The starting design was a helical minibinder of 65 residues, set against sarcosine oxidase subunit gamma from Rothia kristinae.

Target sequence: MNTLPTLIPTPERHSPGGQYAALLESSRGERVSLRELPFLPMTALLLDPCSTAGAAVEWALGVELPRRVGAVGGSATGQAKDGEVSVLWISPEEFLVTRTRPAEPSAPQALTERIAQALAAVRTEDSDDLAADVGSQRTVLELAGPLAREVLRQGITHDLHDRAFLVGRAVSCLLDTVPVILWRTGDQQWRLLPRSSFTGYVVTWCAAAMQEHLEA

Starting binder sequence: MRIEDLYNMSSDELKDLIYEIIEDQDIENEDIILDFFEYLLKRGKKDILIRFLDKRGWIEKLEER

The binder presented its third and fourth helices to the target. Its I32, D35 and Y39 gathered around target W59, with D35 making a hydrogen bond, while F36 lay among target T52, A55, A56, W59 and V122. Binder I48 rested against target T52 and A55, and F52 against T52 and V122.

Around this patch, binder R43, K45 and K55 formed salt bridges with target E64, E58 and D126, respectively. Binder R51 and R56 hydrogen-bonded to the target backbone at C50 and R123. All structures and outcomes described here are predictions from a model, and none has been checked by experiment.

## Variant 1: positions 40 and 55

The mutations L40→D and K55→R were strongly disfavored by the calculation. Binder L40 had grazed target A55, and K55 had paired with target D126. The variant could not be placed reliably, so its contacts were unknown. Arginine keeps the positive charge, which makes aspartate beside a nonpolar patch the likelier problem, although the two were not tested separately.

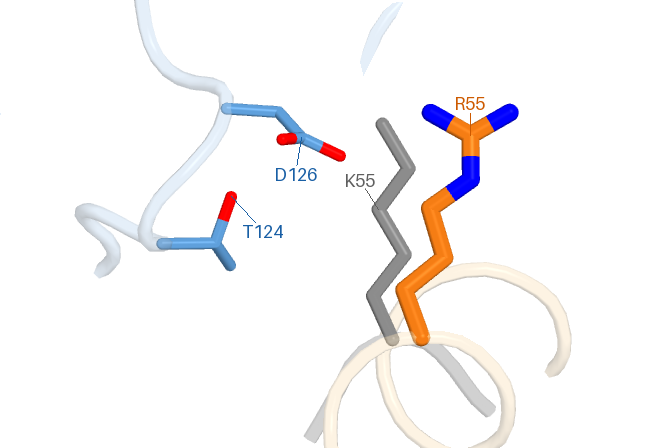
K55→R overlaid on the parent pose near target T124 and D126, with the old side chain gray, the new one orange and target residues blue. Each close-up shows one of several predicted models, with close polar atoms joined by dashes; the discussion ignores those that don't recur across predictions.

## Variant 2: positions 33 and 36

Together, I33→Y and F36→L were predicted to weaken binding. Binder I33 had only brushed target A121, whereas the F36 ring had reached across from target W59 to V122. No dependable pose emerged. Leucine is hydrophobic but may have filled that space less well, and the bulkier residue at 33 could also have interfered.

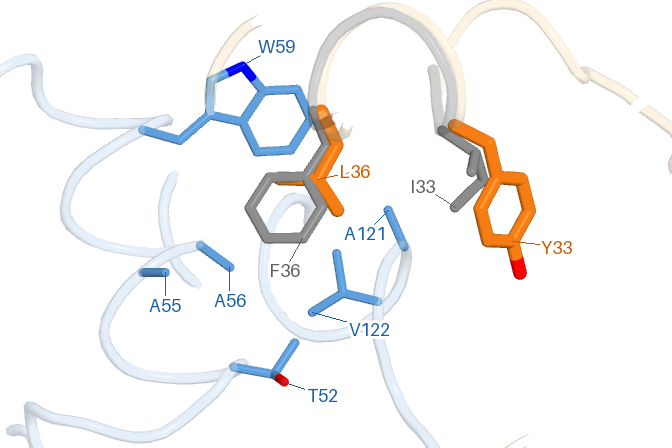
F36→L and I33→Y overlaid on the parent pose, with target T52, A55, A56, W59, A121 and V122.

## Variant 3: positions 36 and 52

Combining F36→S with F52→L was predicted to weaken binding greatly. Both binder rings had lain against target T52 and V122, and without them the model found no convincing placement. Small, polar serine and the shorter leucine probably left too little nonpolar surface to cover that patch.

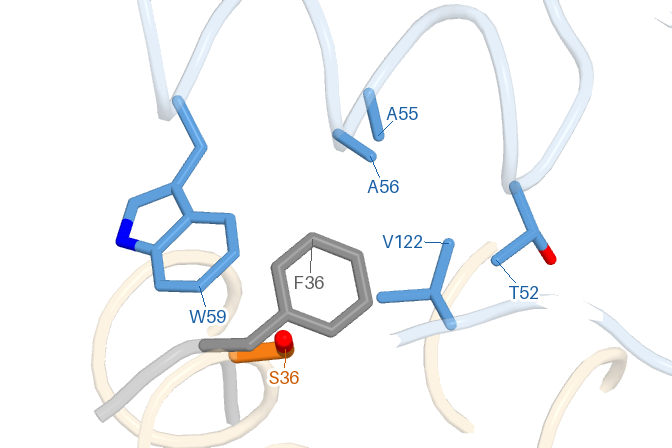
F36→S overlaid on the parent pose, among target T52, A55, A56, W59 and V122.

## Variant 4: positions 39 and 59

The pair Y39→F and I59→L was favored by the calculation, and this variant replaced the starting design as the parent sequence. Binder Y39 had leaned on target W59; F39 kept that contact and also met target E58. Dropping the hydroxyl may have let the ring settle against the carbon portion of the glutamate. Binder position 59 had no persistent target contact before or after, but an indirect contribution could not be excluded.

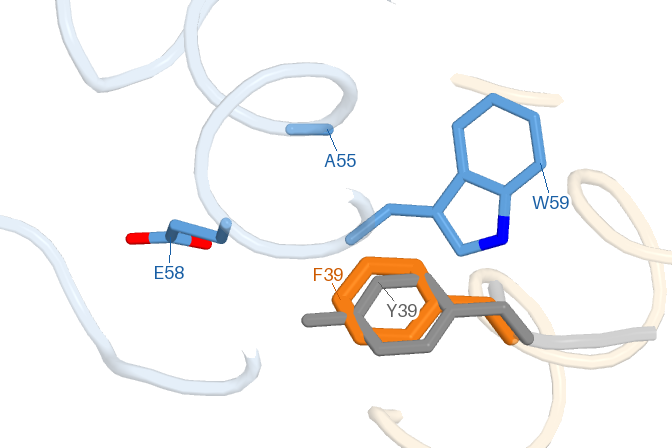
Y39→F beside target A55, E58 and W59.

## Variant 5: positions 39, 45, 48 and 52

With F39→V, K45→L, I48→T and F52→W, binding was predicted to weaken sharply. In the parent sequence, F39 had covered target E58 and W59, I48 had touched T52, and F52 had touched T52 and V122. Binder K45 had paired with target E58, though close to the like charge of R67. The variant had no reliable pose. Losing a ring and a salt bridge while reshaping the fourth helix's contact face offered several possible causes.

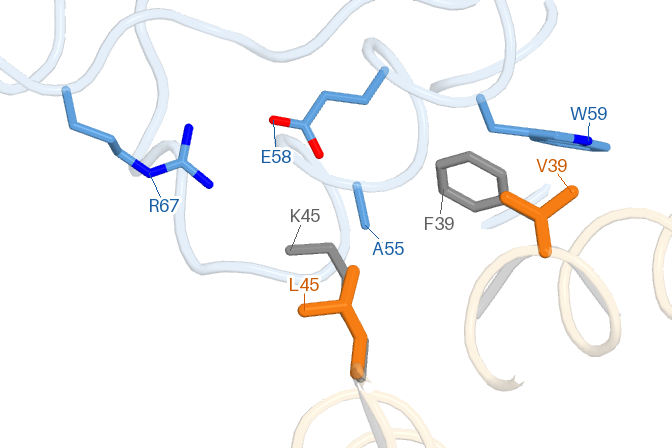
F39→V and K45→L overlaid on the parent pose, with target A55, E58, W59 and R67.

## Variant 6: positions 33 and 62

Introducing I33→L and L62→Y left predicted binding about the same, and neither was kept. Leucine at binder position 33 skimmed target A121 just as isoleucine had, consistent with a mild swap at the rim. Position 62 made no lasting target contact in either form.

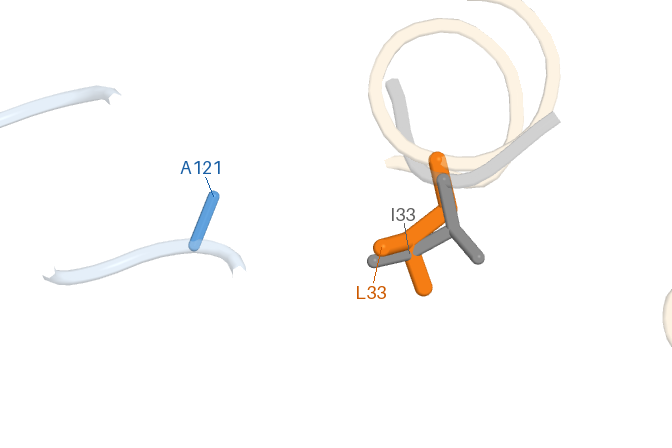
I33→L next to target A121.

## Variant 7: positions 8, 25, 52 and 56

The set N8→K, Q25→L, F52→M and R56→K was predicted to strengthen binding, and all four entered the parent sequence. Binder R56 had by then been hydrogen-bonding to the backbone of target A121; K56 reached that of R123 instead. Binder M52 retained target V122 but lost T52, and the unchanged K55 gained a contact with target T124. Positions 8 and 25 stayed outside the interface. A better fit along the target loop was plausible, but no single mutation could be credited.

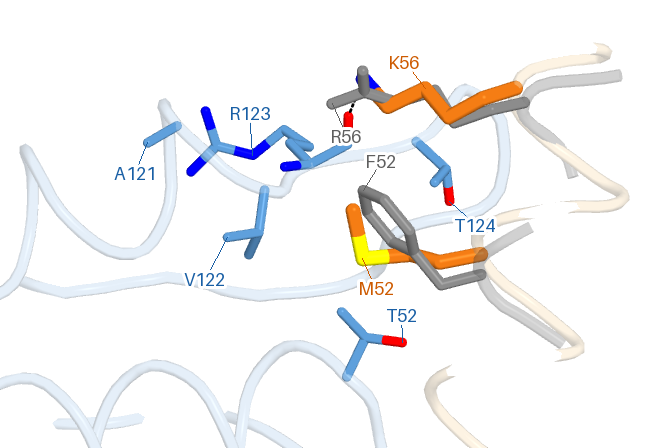
R56→K and F52→M, with target T52, A121, V122, R123 and T124.

## Variant 8: positions 33 and 39

I33→K with F39→R was heavily disfavored by the calculation. Positive charges replaced the binder's light contact with target A121 and its ring against E58 and W59. Arginine can in principle pair with glutamate or stack on tryptophan, but no trustworthy pose supported that here. The loss of hydrophobic packing may have outweighed any attraction.

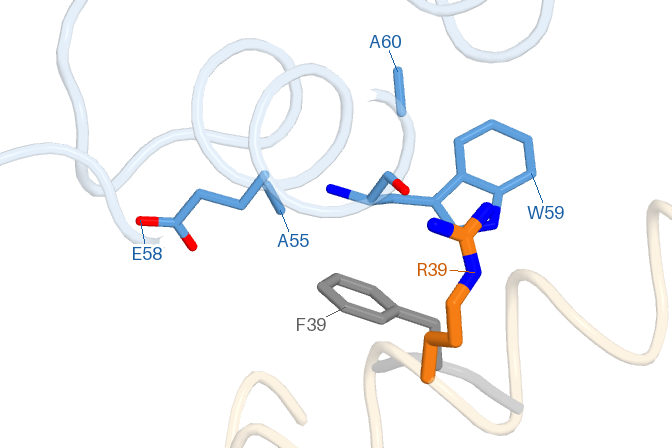
F39→R overlaid on the parent pose, near target A55, E58, W59 and A60.

## Variant 9: positions 32, 39, 40 and 45

For I32→V, F39→N, L40→V and K45→T, the prediction was much weaker binding. Binder I32 and F39 had both contacted target W59, L40 had lightly met A55, and K45 had formed the salt bridge to E58. The new placement was uncertain. Every replacement was smaller, so the variant probably lost much of its hold on this target helix.

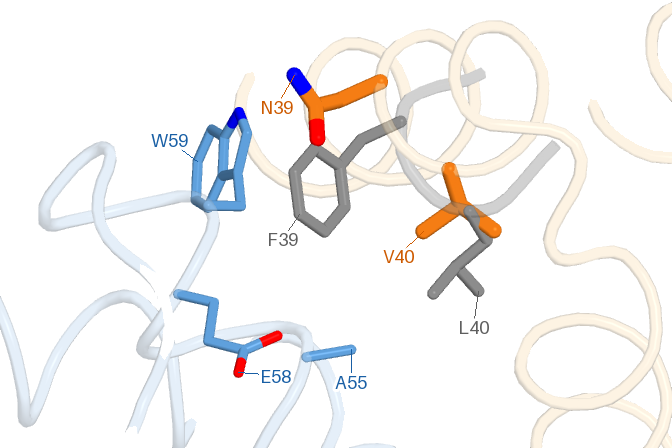
F39→N and L40→V, with target A55, E58 and W59.

## Variant 10: positions 33 and 36

The mutations I33→Y and F36→Y were predicted to weaken binding markedly, and the complex could not be modelled with confidence. Tyrosine preserved the ring at binder position 36, but its hydroxyl may have lacked room or a partner among target A55, A56, W59 and V122. Variant 2 had also carried Y33, near target A121, and suffered less with leucine at 36, although its parent sequence differed.

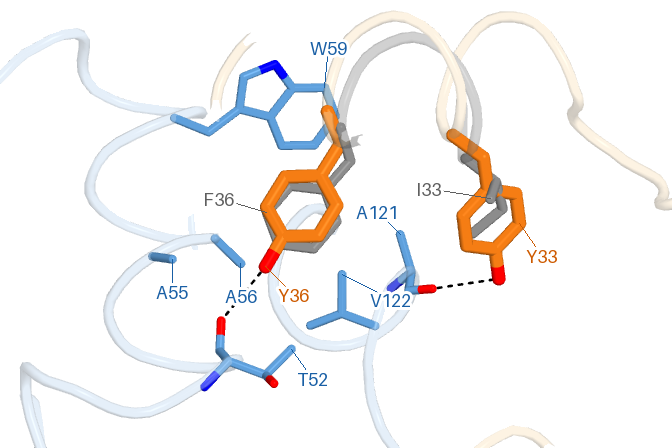
F36→Y and I33→Y, with target T52, A55, A56, W59, A121 and V122.

## Variant 11: positions 22 and 46

I22→L and K46→I were favored by the calculation and carried forward. These positions, in the binder's second and fourth helices, had no sustained contact with the target before or after. The contacts therefore did not explain the gain, though an effect on the binder's own fold was possible.

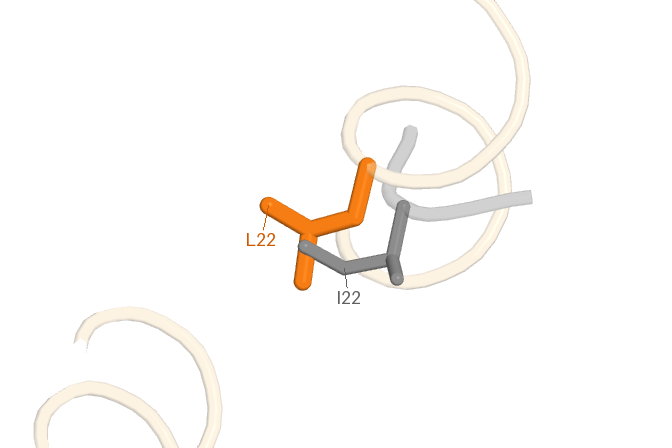
I22→L, with no target residue near enough to be drawn.

## Variant 12: positions 42, 49, 52 and 65

Making K42→E, L49→A, M52→F and R65→Q was predicted to strengthen binding, giving a new parent sequence. Only binder position 52 touched the target consistently, and the restored phenylalanine met V122 as methionine had. A rigid ring might have suited the site once the nearby L49 was shortened. However, the contact partner was unchanged, and the source of the gain remained unresolved.

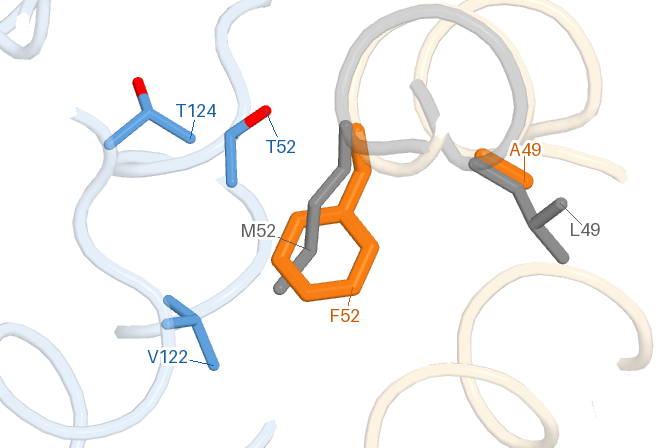
M52→F and L49→A, with target T52, V122 and T124.

## Variant 13: positions 33, 36, 48 and 51

The combination of I33→M, F36→D, I48→P and R51→Q was strongly disfavored by the calculation. Binder I33 and R51 had been making only glancing contacts with target A121 and C50, whereas F36 and I48 had both pressed against T52 and A55. No credible pose was found. Burying aspartate in the ring's place would probably be costly, and proline may have distorted the fourth helix.

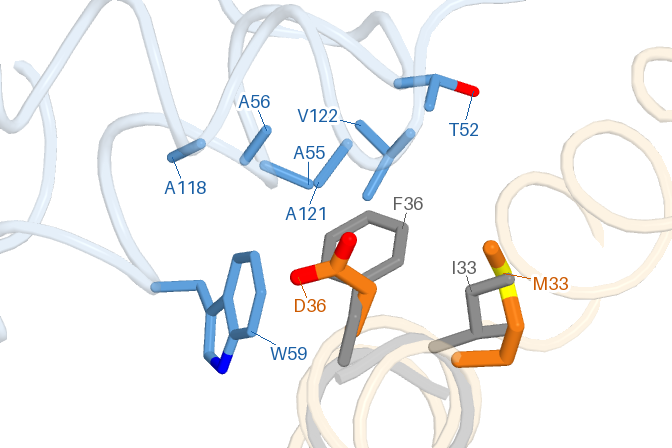
F36→D and I33→M overlaid on the parent pose, with target T52, A55, A56, W59, A118, A121 and V122.

## Variant 14: positions 33 and 63

After I33→L and E63→N, predicted binding was essentially unchanged, so the parent sequence stood. Binder L33 again just reached target A121, and position 63 remained off the interface. Elsewhere, binder F52 picked up target T52 and T124, while K55 lost its packing against D126. These shifts brought no clear net benefit.

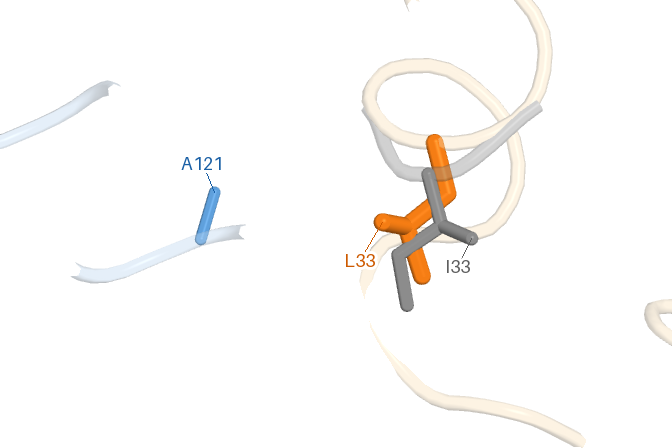
I33→L alongside target A121.

## Variant 15: positions 32, 33, 36 and 39

Taken together, I32→L, I33→L, F36→D and F39→A were predicted to weaken binding severely. Binder I32, F36 and F39 had all converged on target W59, and the variant had no well-defined placement. Because L33 had been tolerated twice, removal of both rings and the new charge at 36 were the likelier causes.

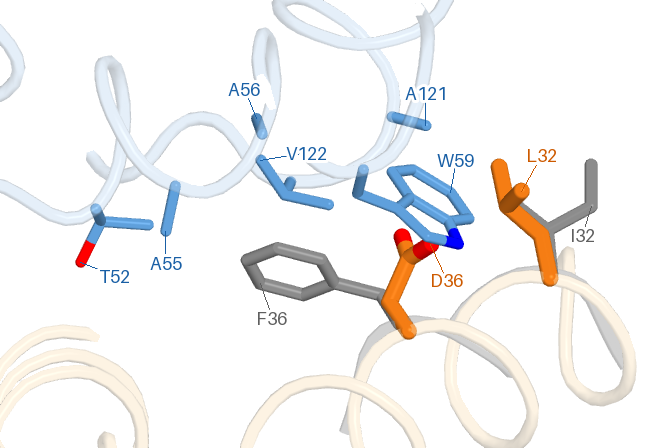
F36→D and I32→L overlaid on the parent pose, with target T52, A55, A56, W59, A121 and V122.

## The resulting design

Variant 12 was the best overall, and the calculation favored it over the starting design by a wide margin. It carried N8→K, I22→L, Q25→L, Y39→F, K42→E, K46→I, L49→A, R56→K, I59→L and R65→Q, and its interface was predicted with confidence.

Final binder sequence: MRIEDLYKMSSDELKDLIYEILEDLDIENEDIILDFFEFLLERGKIDIAIRFLDKKGWLEKLEEQ

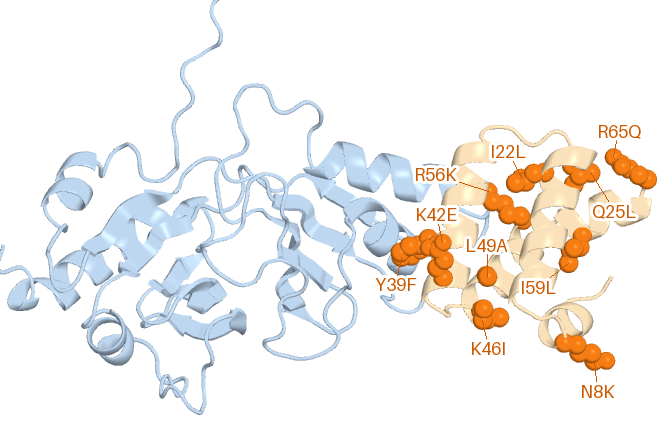
The whole final complex, with the target pale blue, the binder pale orange and side chains that differ from the start as orange spheres.

## What the predictions favored

The predictions favored a hydrophobic center covering target W59 and the neighboring T52, A55, A56 and V122. On the binder, this meant phenylalanine at 36 and 39, supported by isoleucine at 32 and 48. Position 52 accepted phenylalanine or methionine against target V122, and the rim position 33 accepted isoleucine or leucine.

Around that center, the favored design kept polar partners: binder D35 for target W59, K45 for E58, K55 for D126, and K56 for the R123 backbone. Their individual contributions were never isolated. The initial bonds from binder R43 and R51 were absent from the final interface, suggesting that they were dispensable.

The calculation argued against smaller, polar or charged replacements for the rings at binder positions 36 and 39. Every variant that replaced either phenylalanine was disfavored, even with tyrosine at 36, although each also carried other mutations. More tentatively, the predictions also argued against an acid at 40, proline at 48 and loss of the positive charge at 45.